Student: A phenylalanine sits on a strand of this target, an ArsR family transcriptional regulator. What suits the surface around it?

The target sequence is MTESSLVTDRRRAADEHTPANCTPDSRSVAVRLAALSHPARIEILKHLSASRSCCCREVVEHLDLAQSTVSQHLKILVEAGLIRFEPDRQRSRYELDRAALADVSASLAALVDSCCSGR

The starting minibinder is SLSVREQIQRFFDYVFAQPTVSQRELDAMAVLEFVYDELNDEEQIERARATIARGIREGKSSEETLDELMAAGLSDEMLEAIAEQAEAELQ

The two are predicted to dock like this:
């Protein structure tokens, strides 16, 4: 048994899973879940589910929030891939990405199954 | 107390500091949507949108993009509305 074998094992442990060292799949799921973890963003998604698409002004009026606050929430949801931004000549339209949301649900269910079903 | 030009410059400085083209376009288009809702002038909105989008995508500075916007033939009313909504976006 050589020290290089033990060093490899300690390197794995010393290589702690920091955010920069997380697997791409775990990081992607974490980003989408973080985007969901705000009440205003949940309400935006519910509104988009009911409305097919909407513009920023409609969200401002619906939530009674400052324009900059709504713009930041929409930006977070777009960057996480949970909604789509589609520029128009007169208005930008936001639409729920239903496939992306379903993928988050499936990822969370798989995590729960992995963690819980081994009983 | 800030002039219309200075108000728009502050907003463009913020927009062009964003890390990606997509983020810059998101911020700029949000402002133009509010202006369109207020003034409903499709031709001037499209000129403003095209000018700003060109500046972002071609890697122009915020100052150069503003110079082009001020030269785009927009009415004083349109420029005032853009400045007002830009200030609202910065709050």
């Amino acid at each position: 048994m050589t020290e290089s074998s033990l060093v490899t094992d300690r390197r794995r442990a010393a290589d702690e899973h920091t955010p920069a060292n997380c697997t791409p799949d775990s990081r992607s799921v974490a980003v989408r879940l973080a985007a969901l973890s705000h009440p205003a963003r949940i309400e935006i998604l519910k509104h988009l589910s009911a409305s097919r698409s909407c513009c920023c002004r409609e969200v401002v009026e619906h939530l009674d929030l400052a324009q900059s606050t709504v713009s930041q929430h929409l930006k977070i949801l777009v960057e996480a891939g949970l909604i789509r931004f589609e520029p128009d000549r007169q208005r930008s339209r936001y639409e729920l990405d239903r496939a992306a949301l379903a993928d988050v649900s499936a990822s969370l269910a798989a995590l729960v199954d992995s963690c819980c079903s081994g009983r | 107390s800030l002039s219309v030009r200075e108000q728009i410059q502050r907003f463009f400085d913020y927009v062009f500091a964003q890390p990606t083209v997509s983020q810059r376009e998101l911020d700029a288009m949000a402002v133009l949507e509010f202006v369109y809702d207020e003034l409903n002038d499709e031709e001037q909105i499209e000129r403003a949108r095209a000018t700003i989008a060109r500046g972002i995508r071609e890697g122009k500075s915020s100052e150069e993009t503003l110079d082009e916007l001020m030269a785009a033939g927009l009415s004083d009313e349109m420029l005032e509305a853009i400045a007002e909504q830009a200030e609202a976006e910065l709050q």

Tutor: We can compare variants with the working design, the best so far. Every structure, and every gain, loss or tie, is a computed estimate rather than a measurement.

Student: The first step changes binder Gln23 to Arg, Asp27 to Gln and Tyr36 to His, all on helix 2. Gain, loss or no change?

Tutor: The starting design can't be placed reliably on the target, so its contacts are unknown. The prediction is a loss. This variant's placement is uncertain too, and no single substitution can be blamed.

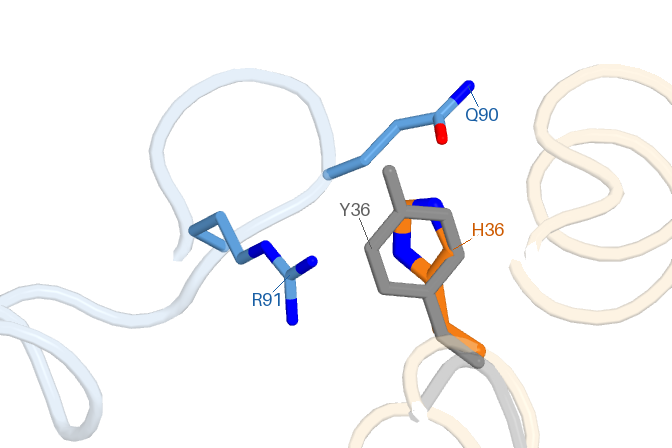
Binder Tyr36 to His, with the old binder laid onto the new pose: old side chain gray, new one orange, and target Gln90 and Arg91 blue. Here and below, any dashes link polar atoms that lie close in one sampled model; the text goes by what most predictions agree on, which may be fewer bonds.

Student: Does Asp37 to Leu, also on helix 2, undermine the working design?

Tutor: Yes, it is predicted to. A negative charge gives way to a greasy side chain, but there are no dependable contacts to explain the result.

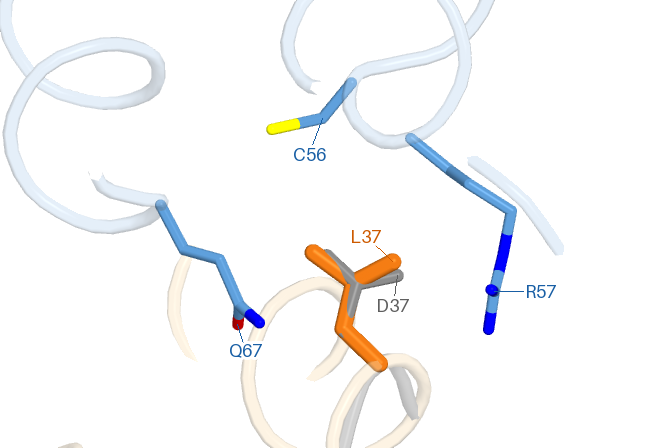
Asp37 to Leu near target Cys56, Arg57 and Gln67, with the old binder laid onto the new pose.

Student: Hypothetically, would Leu26 to Phe, on the same helix, make binding worse or better?

Tutor: Worse, as modelled. The ring may be too bulky, though without a settled pose that is a guess.

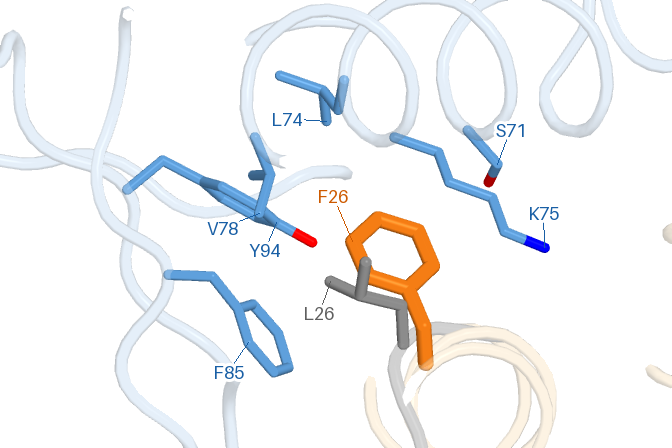
Leu26 to Phe near target Val78, Phe85 and Tyr94.

Student: Gain, loss or no change from Asp37 to Ser?

Tutor: A predicted loss, again with uncertain placement. Both greasy and small polar replacements fare worse, suggesting that the charge matters.

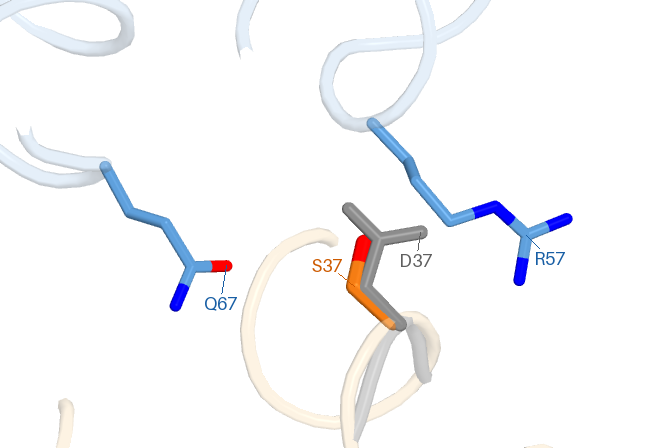
Asp37 to Ser near target Arg57 and Gln67, with the old binder laid onto the new pose.

Student: Does Phe34 to Trp on helix 2, with Gln85 to Glu and Glu89 to Phe on helix 5, undermine the binder?

Tutor: Yes, by the predictions, so the starting design stays. No reliable pose shows which substitution is responsible.

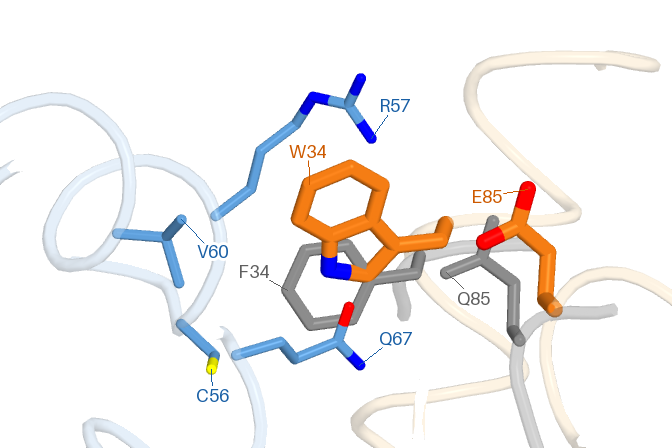
Binder Phe34 to Trp and Gln85 to Glu, with target Cys56, Arg57, Val60 and Gln67.

Student: Would Leu26 to Ile make binding worse or better?

Tutor: Better, as computed, and this becomes the working design. The binder now has a credible pose, with Ile26 against target Lys75, Val78, Phe85 and Tyr94. Isoleucine branches closer to the backbone than leucine, a shape that probably fits this largely hydrophobic patch more snugly.

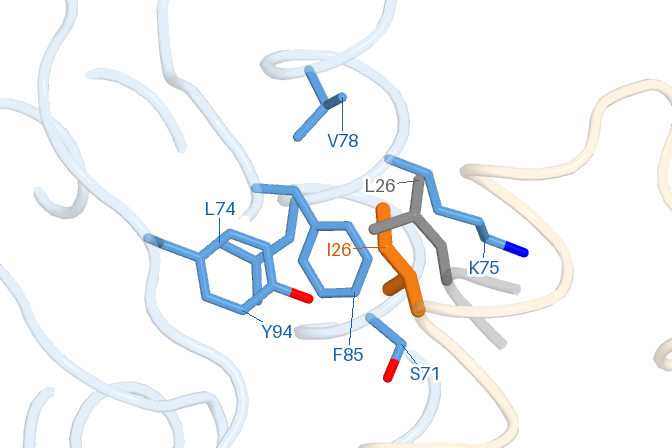
Leu26 to Ile among target Lys75, Val78, Phe85 and Tyr94.

Student: Binder Glu46, on helix 3, grazes target Arg89. Gain, loss or no change from Glu46 to Leu?

Tutor: Essentially no predicted change, so Glu46 stays. Leucine rests against target Arg89 and Gln90, and binder Arg49 gains contacts with both. However, binder Glu33 and Glu89 lose hydrogen bonds, so the effects may cancel.

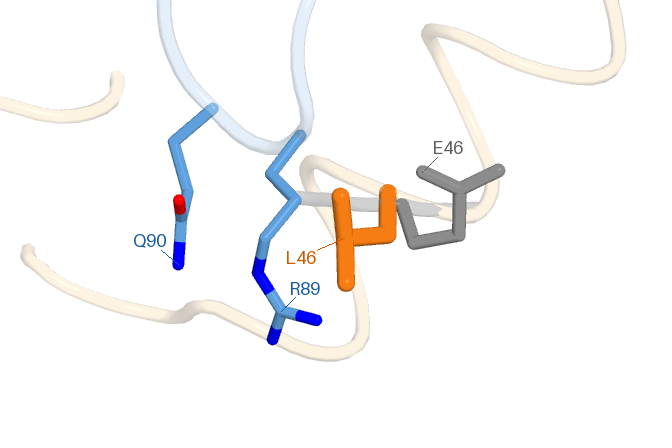
Glu46 to Leu beside target Arg89 and Gln90.

Student: Binder Glu89 hydrogen-bonds to target Gln67 and Ser71 and touches Ser68. Does Glu89 to Asp undermine the design?

Tutor: No, it is predicted to keep pace, though it isn't adopted. The shorter acid holds on to Gln67 alone, which suggests that glutamate's serine contacts add little.

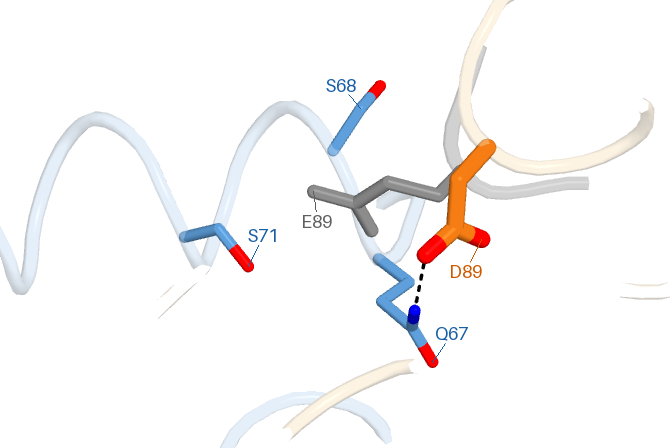
Glu89 to Asp beside target Gln67, Ser68 and Ser71.

Student: Binder Met29, on helix 2, brushes target Phe85, Pro87 and Ser92. Would Met29 to Thr make binding worse or better?

Tutor: Neither, as modelled, and methionine remains. Threonine still skims Phe85 and Ser92, so probably neither side chain contributes much in this design.

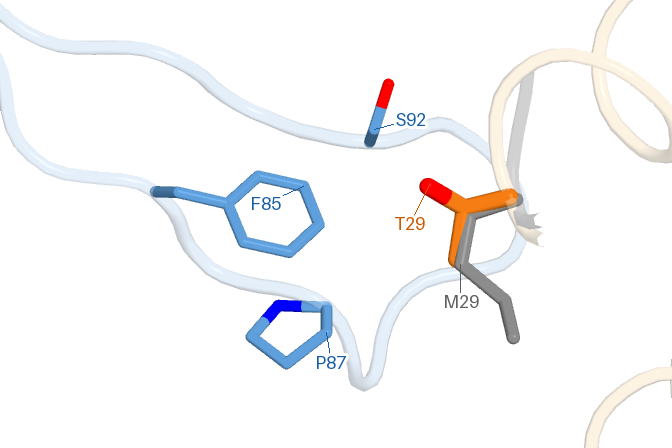
Met29 to Thr near target Phe85, Pro87 and Ser92.

Student: Gain, loss or no change from Glu89 to Phe alone, giving up those hydrogen bonds to target Gln67 and Ser71?

Tutor: A large predicted gain, and it is carried forward. The ring lies against target Gln67, Ser68 and Ser71, while binder Ile26 and Met29 settle against target Ser71 and Ser92, respectively. A broad ring may cover this helix surface without the cost of pulling a charge out of water. The same substitution was in an earlier losing trio, on a different background, so a group's result needn't hold for each member.

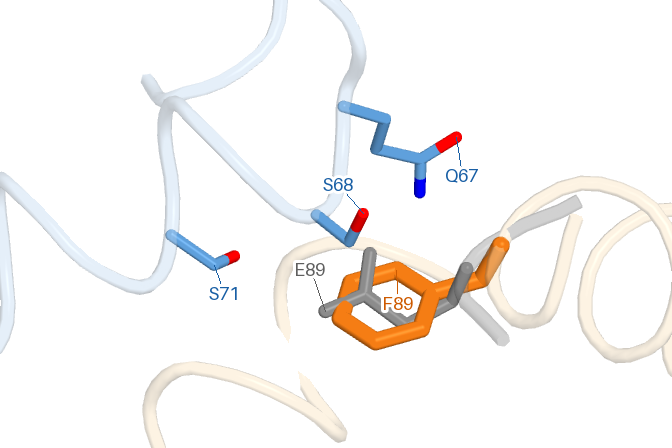
Glu89 to Phe beside target Gln67, Ser68 and Ser71.

Student: Binder Ile26 occupies its hydrophobic patch, Asp27 forms a salt bridge with target Lys75, and Glu46 now has no lasting contact. Do Ile26 to Val, Asp27 to Arg and Glu46 to Asp undermine the working design?

Tutor: Yes, the predicted setback is large, and the pose becomes unreliable. Valine may underfill the patch, and arginine may repel Lys75, but this step doesn't separate the causes.

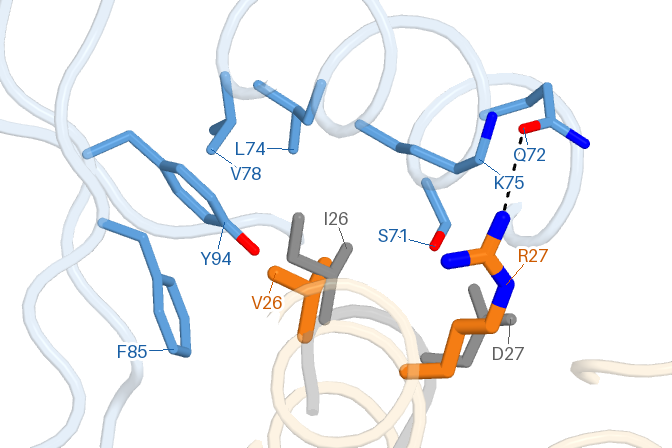
Ile26 to Val and Asp27 to Arg near target Lys75, Val78, Phe85 and Tyr94.

Student: Binder Ala53, on helix 3, makes no consistent target contact. Hypothetically, would Ala53 to Leu make binding worse or better?

Tutor: Better, the predictions say, and it is kept. Leucine reaches target Pro87, and binder Arg49 hydrogen-bonds to the backbone of target Arg89 and Gln90. Covering the nonpolar proline ring and securing that loop apparently outweigh some packing lost along binder helix 2.

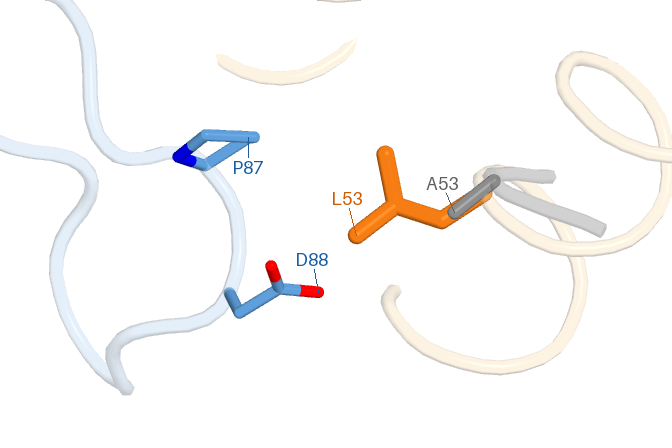
Ala53 to Leu near target Pro87 and Asp88.

Student: Binder Glu46 still lacks a regular partner. Gain, loss or no change from Glu46 to Asp alone?

Tutor: No real change is predicted, so glutamate stays. Aspartate only just reaches target Gln90. That points toward positions 26 and 27 as the likelier causes of the earlier large loss.

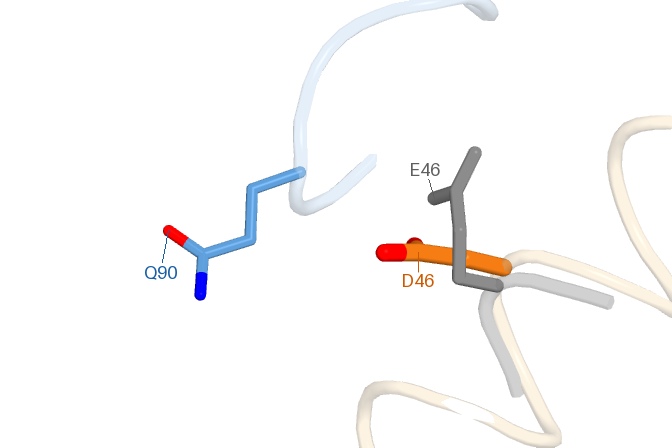
Glu46 to Asp near target Gln90.

Student: Binder Gln23 touches target Lys75 and Glu79; binder Phe34 meets target Arg57, Val60 and Gln67; and binder Leu53 covers target Pro87. Do Gln23 to Ala, Phe34 to Met and Leu53 to Phe undermine the design?

Tutor: No, they are predicted to build on it, and all three are kept. Ala23 retains Lys75, Met34 retains Gln67, and Phe53 stays on Pro87. Elsewhere, binder Glu25, Asp27 and Met29 gain packing, while Ala30 and Glu33 lose some, and Glu33 gives up a salt bridge to target Arg91. Aromatic rings often suit proline, but these mixed contacts don't identify the cause.

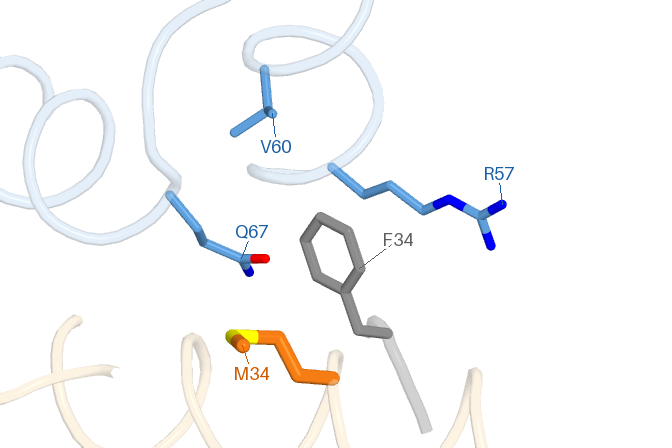
Phe34 to Met near target Arg57, Val60 and Gln67.

Student: Binder Ile26 remains in its patch, Asp37 forms salt bridges with target Arg57 and Arg91, and binder Glu46 now touches target Arg89 and hydrogen-bonds to Gln90. Would Ile26 to Arg, Asp37 to Lys and Glu46 to Asp make binding worse or better?

Tutor: Far worse, as computed, with no trustworthy placement left. Putting a charge into the hydrophobic patch and facing arginines with lysine are both plausible causes, though neither is isolated.

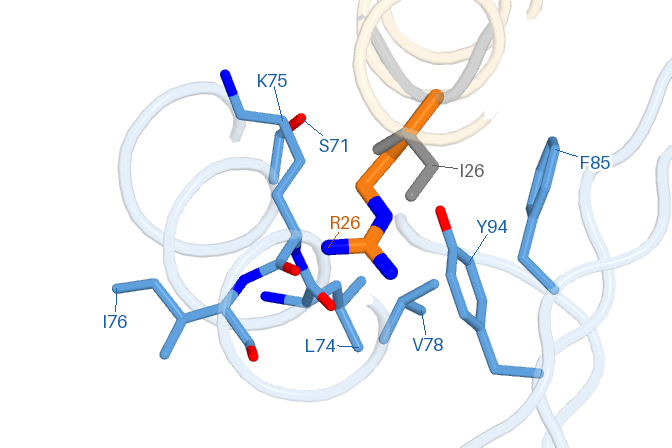
Ile26 to Arg near target Lys75, Val78, Phe85 and Tyr94, with the variant laid onto the earlier design's pose.

Student: Binder Glu25 leans on target Phe85, binder Ala30's backbone hydrogen-bonds to target Gln67, and binder Arg49 bonds to target Arg89's backbone. Gain, loss or no change from Glu25 to Ala, Ala30 to Gly and Arg49 to Asp?

Tutor: A predicted loss, so none is kept. Ala25 still meets Phe85, but Gly30 and Asp49 make only glancing contacts. Both hydrogen bonds disappear, as does one from binder Thr20 to target Glu79, despite new contacts for binder Ile26 and Glu33. Glycine may loosen helix 2, and aspartate cannot replace arginine as a hydrogen-bond donor; either could contribute.

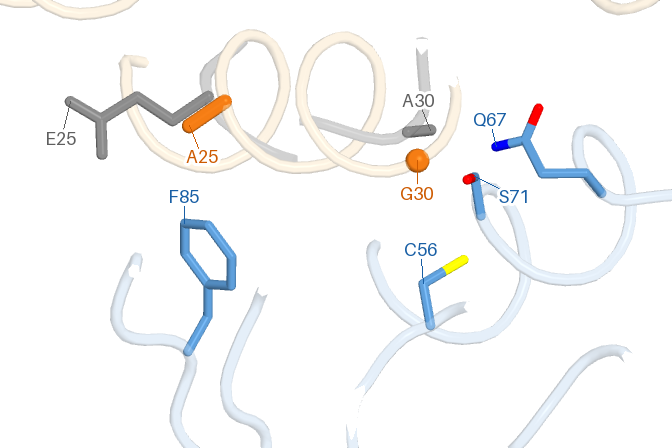
Ala30 to Gly and Glu25 to Ala near target Cys56, Gln67, Ser71 and Phe85.

Student: Which design comes out best overall?

Tutor: The one carrying Gln23 to Ala, Leu26 to Ile, Phe34 to Met, Ala53 to Phe and Glu89 to Phe. It is predicted to be far better than the start, with a confidently modelled interface.

Its sequence is SLSVREQIQRFFDYVFAQPTVSAREIDAMAVLEMVYDELNDEEQIERARATIFRGIREGKSSEETLDELMAAGLSDEMLEAIAEQAEAFLQ

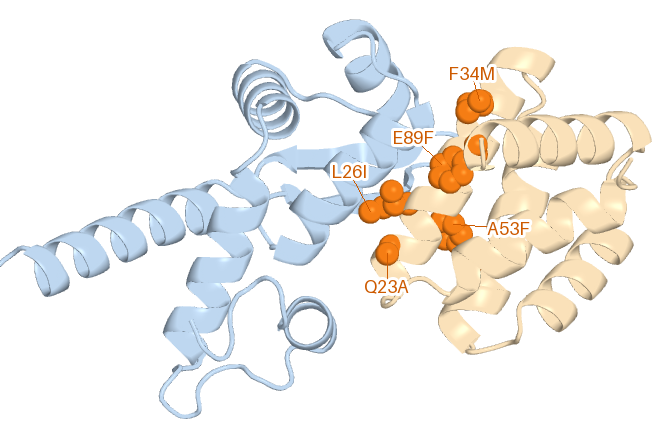
The whole final complex, with the target pale blue, the binder pale orange and side chains that differ from the start as orange spheres.

Student: So what does this target want from a binder?

Tutor: The predictions favor well-fitted hydrophobic side chains: isoleucine at binder position 26 against target Val78, Phe85 and Tyr94; phenylalanine at 89 by target Ser68; and leucine or phenylalanine at 53 over target Pro87.

Around these, they favor acids facing the target's positive charges, with binder Asp37 at Arg57 and Arg91, and binder Asp27 at Lys75. They also support keeping binder Ala30 and Arg49 for their hydrogen bonds, although that evidence, as for Asp27, comes from grouped substitutions. Binder positions 29 and 46 tolerate the single replacements tried.

They argue against removing the acid at 37 or placing phenylalanine at 26 and, less certainly, against valine at 26, glycine at 30, aspartate at 49, or a positive charge at 26, 27 or 37.